Q: The target is an SCP domain-containing protein from Neoptera: MGCNSSEFQNECLKAHNEYRSKHKVPPLKLNKDLCHYAQEWAEHLSSKSIMQHRSQNKYGENIYYFFSSDLNHVVKGRDAVDSWYDEIKQHIFNLEPRTTGTGHFTQVVWKESKELGVGWKTNDKGQTFVVCNYSPPGNYIGKYAANVPPVGGF

The starting minibinder has 93 residues: QRRRKSAGDVETIEVHNLPLIPRLVVRIKWGRDTESLEFRAEVENPHAPGEILDINGLLLLPRRVAERLSEDEVLRIVRREVRKALERITRNQ

Here is the predicted structure of the unmutated complex.
Amino acid sequence: MGCNSSEFQNECLKAHNEYRSKHKVPPLKLNKDLCHYAQEWAEHLSSKSIMQHRSQNKYGENIYYFFSSDLNHVVKGRDAVDSWYDEIKQHIFNLEPRTTGTGHFTQVVWKESKELGVGWKTNDKGQTFVVCNYSPPGNYIGKYAANVPPVGGF
Amino acid sequence: QRRRKSAGDVETIEVHNLPLIPRLVVRIKWGRDTESLEFRAEVENPHAPGEILDINGLLLLPRRVAERLSEDEVLRIVRREVRKALERITRNQ
């Protein structure tokens, strides 16, 4: 029995796994409980119109914010992942990051992360919040070189 | 100012090191009656030094208006929206 995943969640997973495949790291799998965990936070952020990482978080976390003046615009599940992955342009492989500006990318491709939770919410102000949670969490100091291989793998 | 474009054409403007906005990318998509400005801004969080927030968005403009805007005017419009979004999403921090 699989997770009751939405098209949004499946597109988000597929995008992660397309990028992970380019880096020769194993695919993620959706986890139902982690999706509920992520959804709870996406609804919180949307209701408050704020950007904030979850407090006391046991998991890795990427958050994507999108505003549209077109209230008919629909954010797609891959949109957040494409944006996070674009940080690869600034990443220096085989070194610990000197800034936090690539942390979304490194979490997307983090080798040791196995499971993904996806939540999203659009409010009536045209704001969309996408939350991804990762288990095990990535972005551990000292472990970037081992977990973030370049395109094509080690 | 800008040349007329066919519907479906895409133009990209990327700028770096603006005040409080280390990186801004604007993709301009030309439609028949409207122009869409899709943007991604990496913005310094004023309430958490060292934290970079990603602010993404879509603005629609009538094509007639958008065709007459310079690159600088497009950037000013987008930067204003980025600033408004930042204020909104960080107001209680």

Where do they meet?

A: The structures, and every verdict on whether binding rises, falls or holds, are computed rather than measured. The binder's fourth strand pairs with the target backbone from Y65 to S69. Its second helix rests against target I50, M51 and Y65, while binder R23, R40 and E42 face a target helix carrying S83, D86, E87 and Q90.

Q: What does the binder swap L20G do?

A: It is predicted to bind better and becomes the current lead. Neither residue at this loop position makes lasting contact with the target, so contacts don't explain the gain.

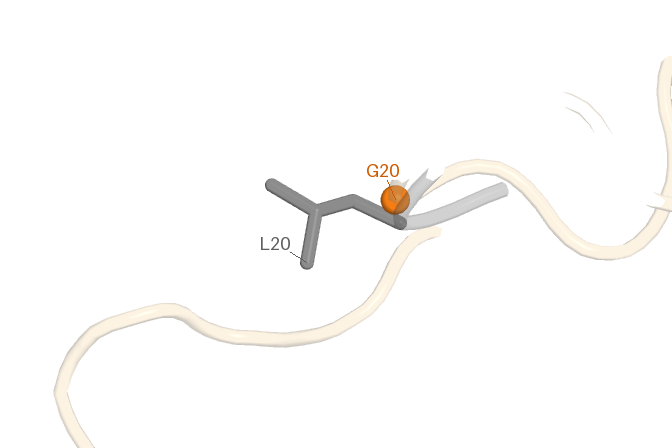
L20G, with no target residue near enough to draw; close-ups show old side chains in gray, new ones in orange and target residues in blue. Each close-up shows one of several predicted models, with close polar atoms joined by dashes; the discussion ignores those that don't recur across predictions.

Q: What about adding D54F, L58S, E81F and Q93I?

A: Predicted binding is far worse. Serine 58 keeps the strand pairing but loses leucine's packing against target S68 and H73, and I93 gives up a hydrogen bond to target M51. Binder R40 also loses its salt bridge to target D86. Both phenylalanines gain contacts, F54 with target E87, G101 and H104, and F81 with target F67. No single swap can be blamed.

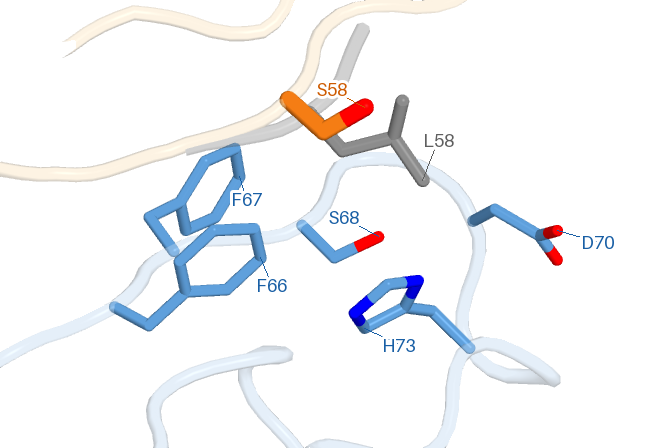
L58S beside target F66, S68 and H73.

Q: And I55F?

A: This design is expected to bind worse than the current lead. The larger side chain on strand four keeps target Y65 and reaches M51, but binder I89 loses its backbone hydrogen bond to that methionine. The ring may crowd the spot where the helix docks.

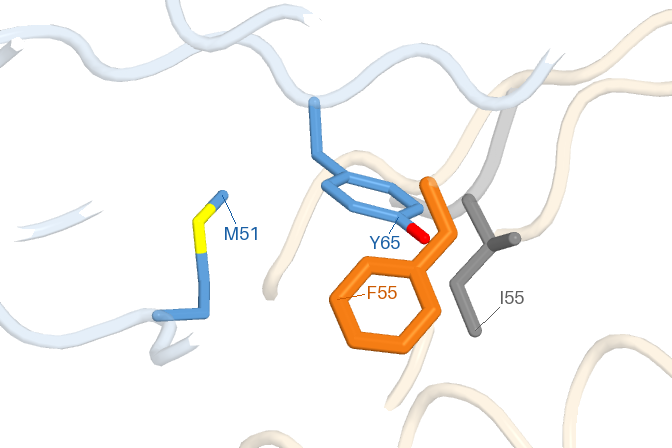
I55F with target M51 and Y65.

Q: How do N56M and L60R fare together?

A: Far worse, by the prediction. In the current lead, N56 lies against target Y64 and F66 and hydrogen-bonds to the target strand, while L60 meets target S69 and D70. The new design cannot be placed reliably, so its contacts are unknown.

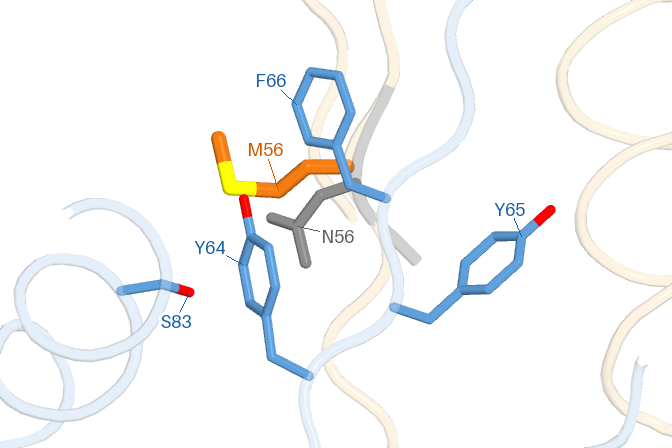
N56M near target Y64, Y65, F66 and S83.

Q: What happens with L58V?

A: It is predicted to bind far worse. Valine retains the backbone bonds and the contacts with target F66 and S68, but falls short of H73. Leucine's extra reach appears to matter here.

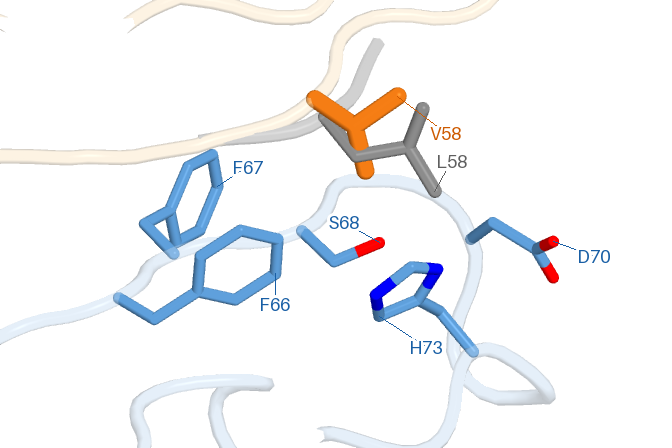
L58V alongside target F66, S68 and H73.

Q: Suppose the swaps are R40Y, G57V, L58M and L60H?

A: Modelled binding is much worse. On strand three, tyrosine loses R40's salt bridge to target D86 and its hydrogen bond to target S83. M58 and H60 preserve their predecessors' contacts, and V57 leans on target F67. Losing a positive charge beside an acidic patch is a plausible cause, though it isn't isolated.

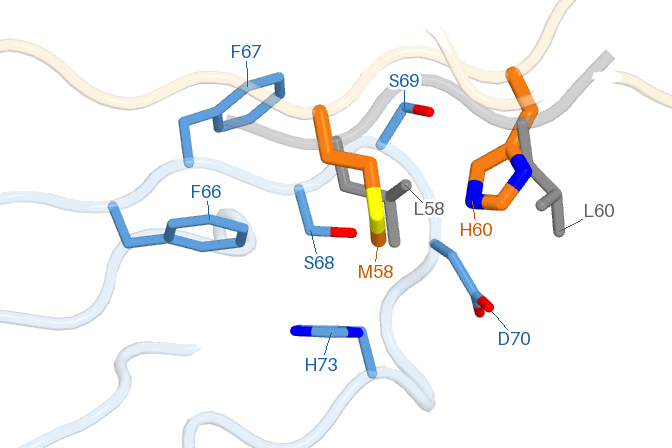
L58M and L60H with target F66, S69, D70 and H73.

Q: What does I55A give?

A: A design predicted to bind far worse. Alanine only grazes target Y65, and binder Q93 loses its bond to target M51. Since phenylalanine also falls behind, this position seems to suit a medium-sized hydrophobic side chain.

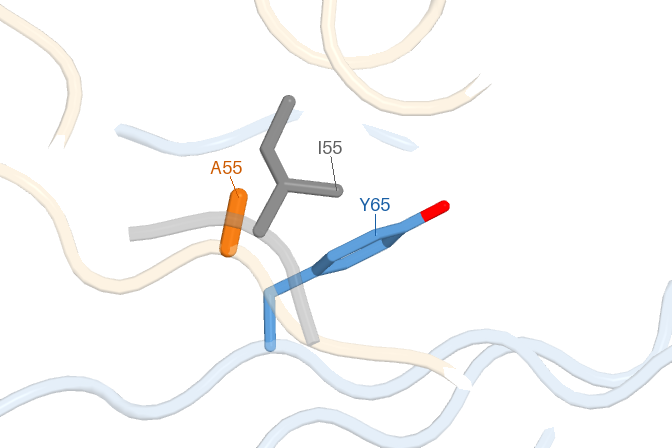
I55A next to target Y65.

Q: How about P22V with L61F?

A: The pair is computed to bind worse. Neither loop position 22 nor strand position 61 holds a steady target contact before or after, leaving the drop unexplained.

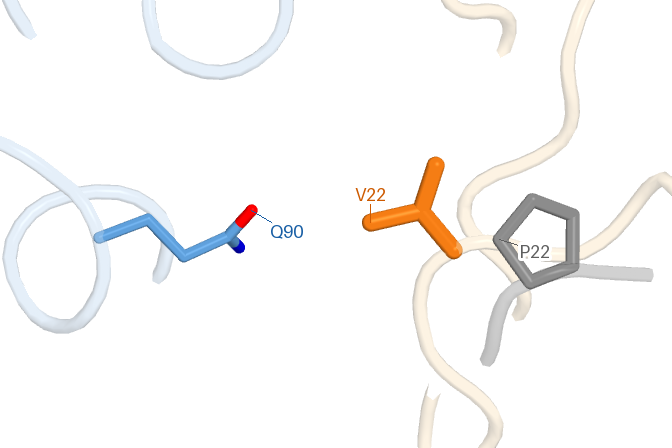
P22V near target Q90.

Q: And P22V, R23P, L58V and I89V together?

A: Predicted binding is worse than the current lead's. Proline removes R23's salt bridge to target D86, and V58 again misses target H73, while V89 keeps isoleucine's contacts. Binder E14 gains a salt bridge to target K89, which might help explain why the drop is smaller than with L58V alone.

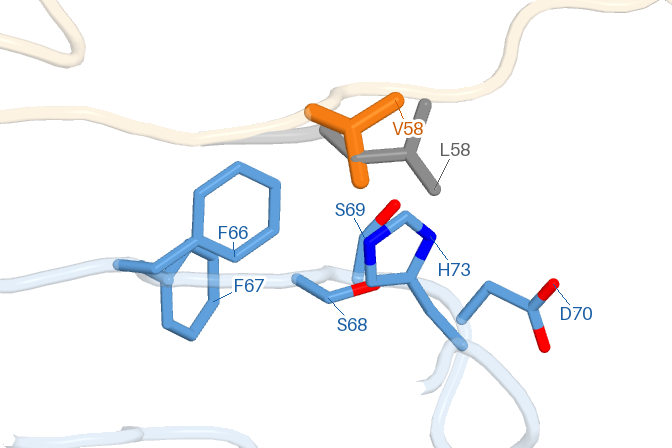
L58V among target F66, S68, S69 and H73.

Q: What comes of R40N, N56H, G57Y and L58Y?

A: That design is expected to bind far worse. It replaces the arginine that pairs with target D86 and puts three consecutive rings on the pairing strand. Crowding is possible, but there is no trustworthy model of the complex to show it.

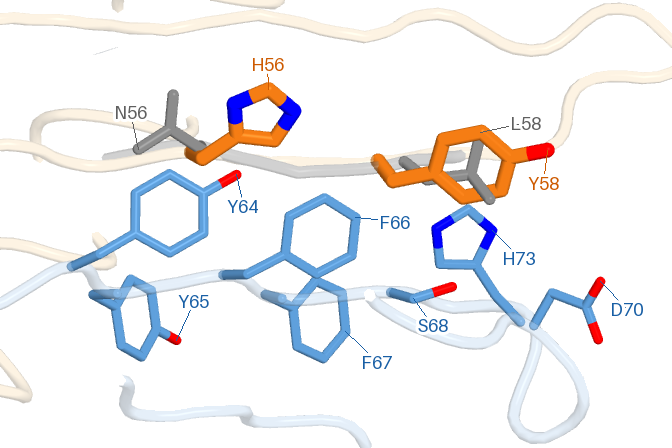
L58Y and N56H with target Y64, F66 and H73.

Q: What about N56A, L60R, S70D and T90L?

A: The prediction is far worse binding. A56 keeps the strand pairing but loses asparagine's side-chain hydrogen bond to the backbone of target Y65. R60 adds a salt bridge to target D70, which doesn't rescue the combination. Binder position 70 stays out of the interface, and L90 only brushes target M51.

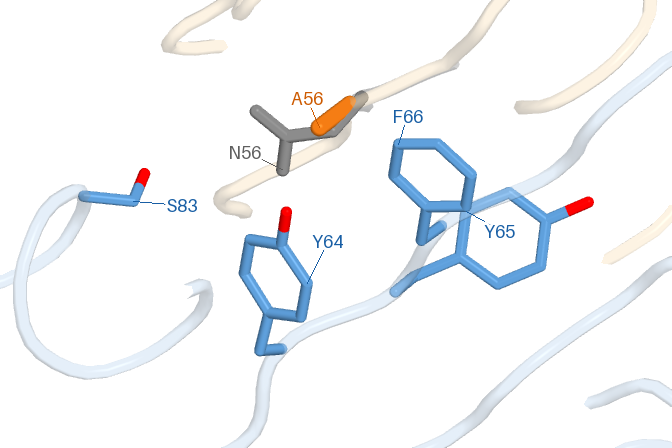
N56A beside target Y64, Y65 and F66.

Q: And N56A paired with E35A?

A: It is predicted to bind worse than the current lead. The same bond to target Y65 disappears, although packing against Y64 and F66 survives. Binder position 35 has no steady target contact either way, so N56A is the likelier cause.

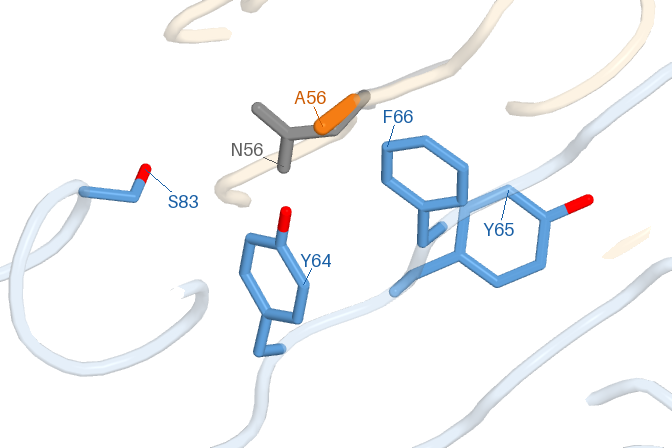
N56A with target Y64, Y65, F66 and S83.

Q: How do D54I and E81R do?

A: Together they are predicted to bind better, and both join L20G in the current lead. On strand four, D54 holds a negative charge close to target E87; isoleucine removes it and nestles against that glutamate and target H104. On the second helix, R81 makes fuller contact with target F67. Binder N56 also gains a hydrogen bond to target S83, and R91 one to target K48. Trading repulsion for packing probably helps, but neither swap is tested alone.

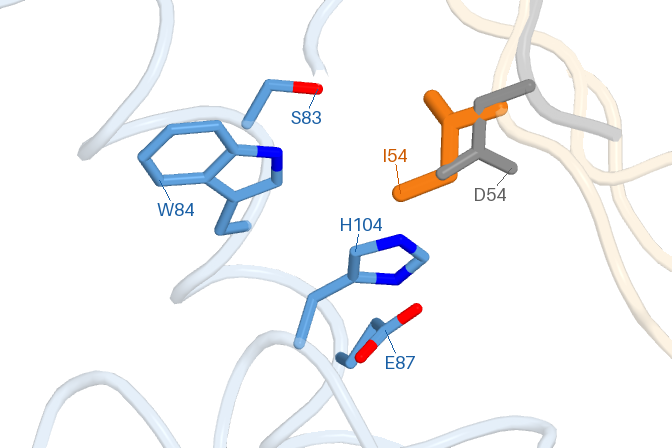
D54I beside target S83, W84, E87 and H104.

Q: What does N56I do to that design?

A: Expected binding becomes far worse, and no reliable bound arrangement emerges. Isoleucine cannot make asparagine's side-chain hydrogen bonds to target Y65 and S83. Every design replacing N56 falls behind, suggesting a need for its compact polar group.

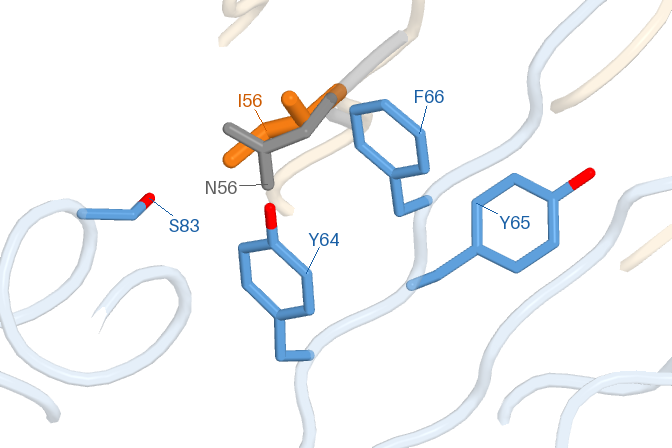
N56I near target Y64, Y65, F66 and S83.

Q: And K29R, E35A, R81E and A85Q?

A: This design is predicted to bind better and takes over as the current lead. On the second helix, Q85 keeps alanine's contact with target F67 and adds packing and a hydrogen bond to Y65. Position 81 returns to glutamate and still meets target F67. Binder R88 reaches target Q127, while R91 loses its bonds to target K48 and S49. Strand positions 29 and 35 lack steady target contacts, so A85Q is the likeliest contributor, though it isn't isolated.

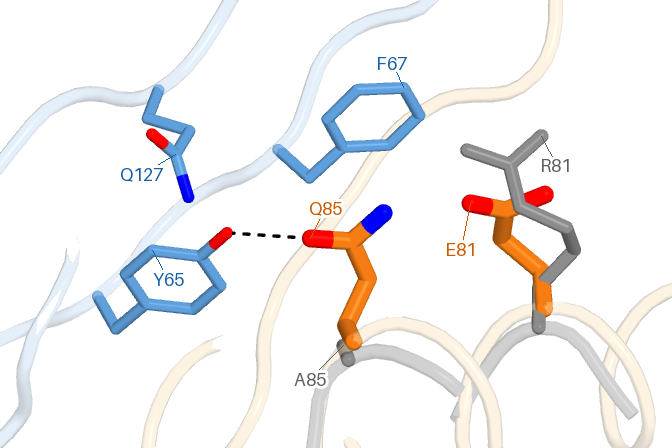
A85Q and R81E with target Y65, F67 and Q127.

Q: Which design ranks highest overall?

A: That one, which is predicted to bind far better than the start. It carries L20G, K29R, E35A, D54I and A85Q: QRRRKSAGDVETIEVHNLPGIPRLVVRIRWGRDTASLEFRAEVENPHAPGEILIINGLLLLPRRVAERLSEDEVLRIVRREVRKQLERITRNQ

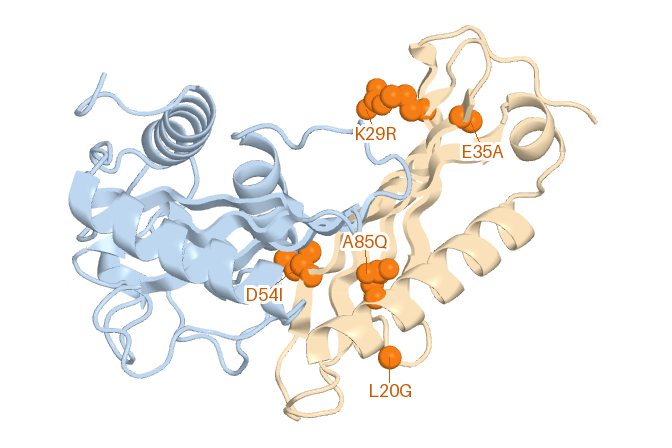
The whole complex, with the target pale blue, the binder pale orange and side chains that differ from the start as orange spheres.

Q: So what does this target want from a binder?

A: The predictions favor a strand paired with target Y65 to S69 and carrying closely fitted side chains: isoleucine at 55 against target Y65, asparagine at 56 for hydrogen bonding, and leucine at 58 to reach target H73. Single swaps support each of these.

With evidence only from combined swaps, they also favor isoleucine at 54 beside target E87 and H104, glutamine at 85 to bond with target Y65, and arginines at 23 and 40 facing target D86. Hydrophobic I89 holds the helix against target I50 and M51.

They argue against a negative charge at 54, a tiny or bulky residue at 55, replacing N56, and shortening 58, even when the backbone pairing survives.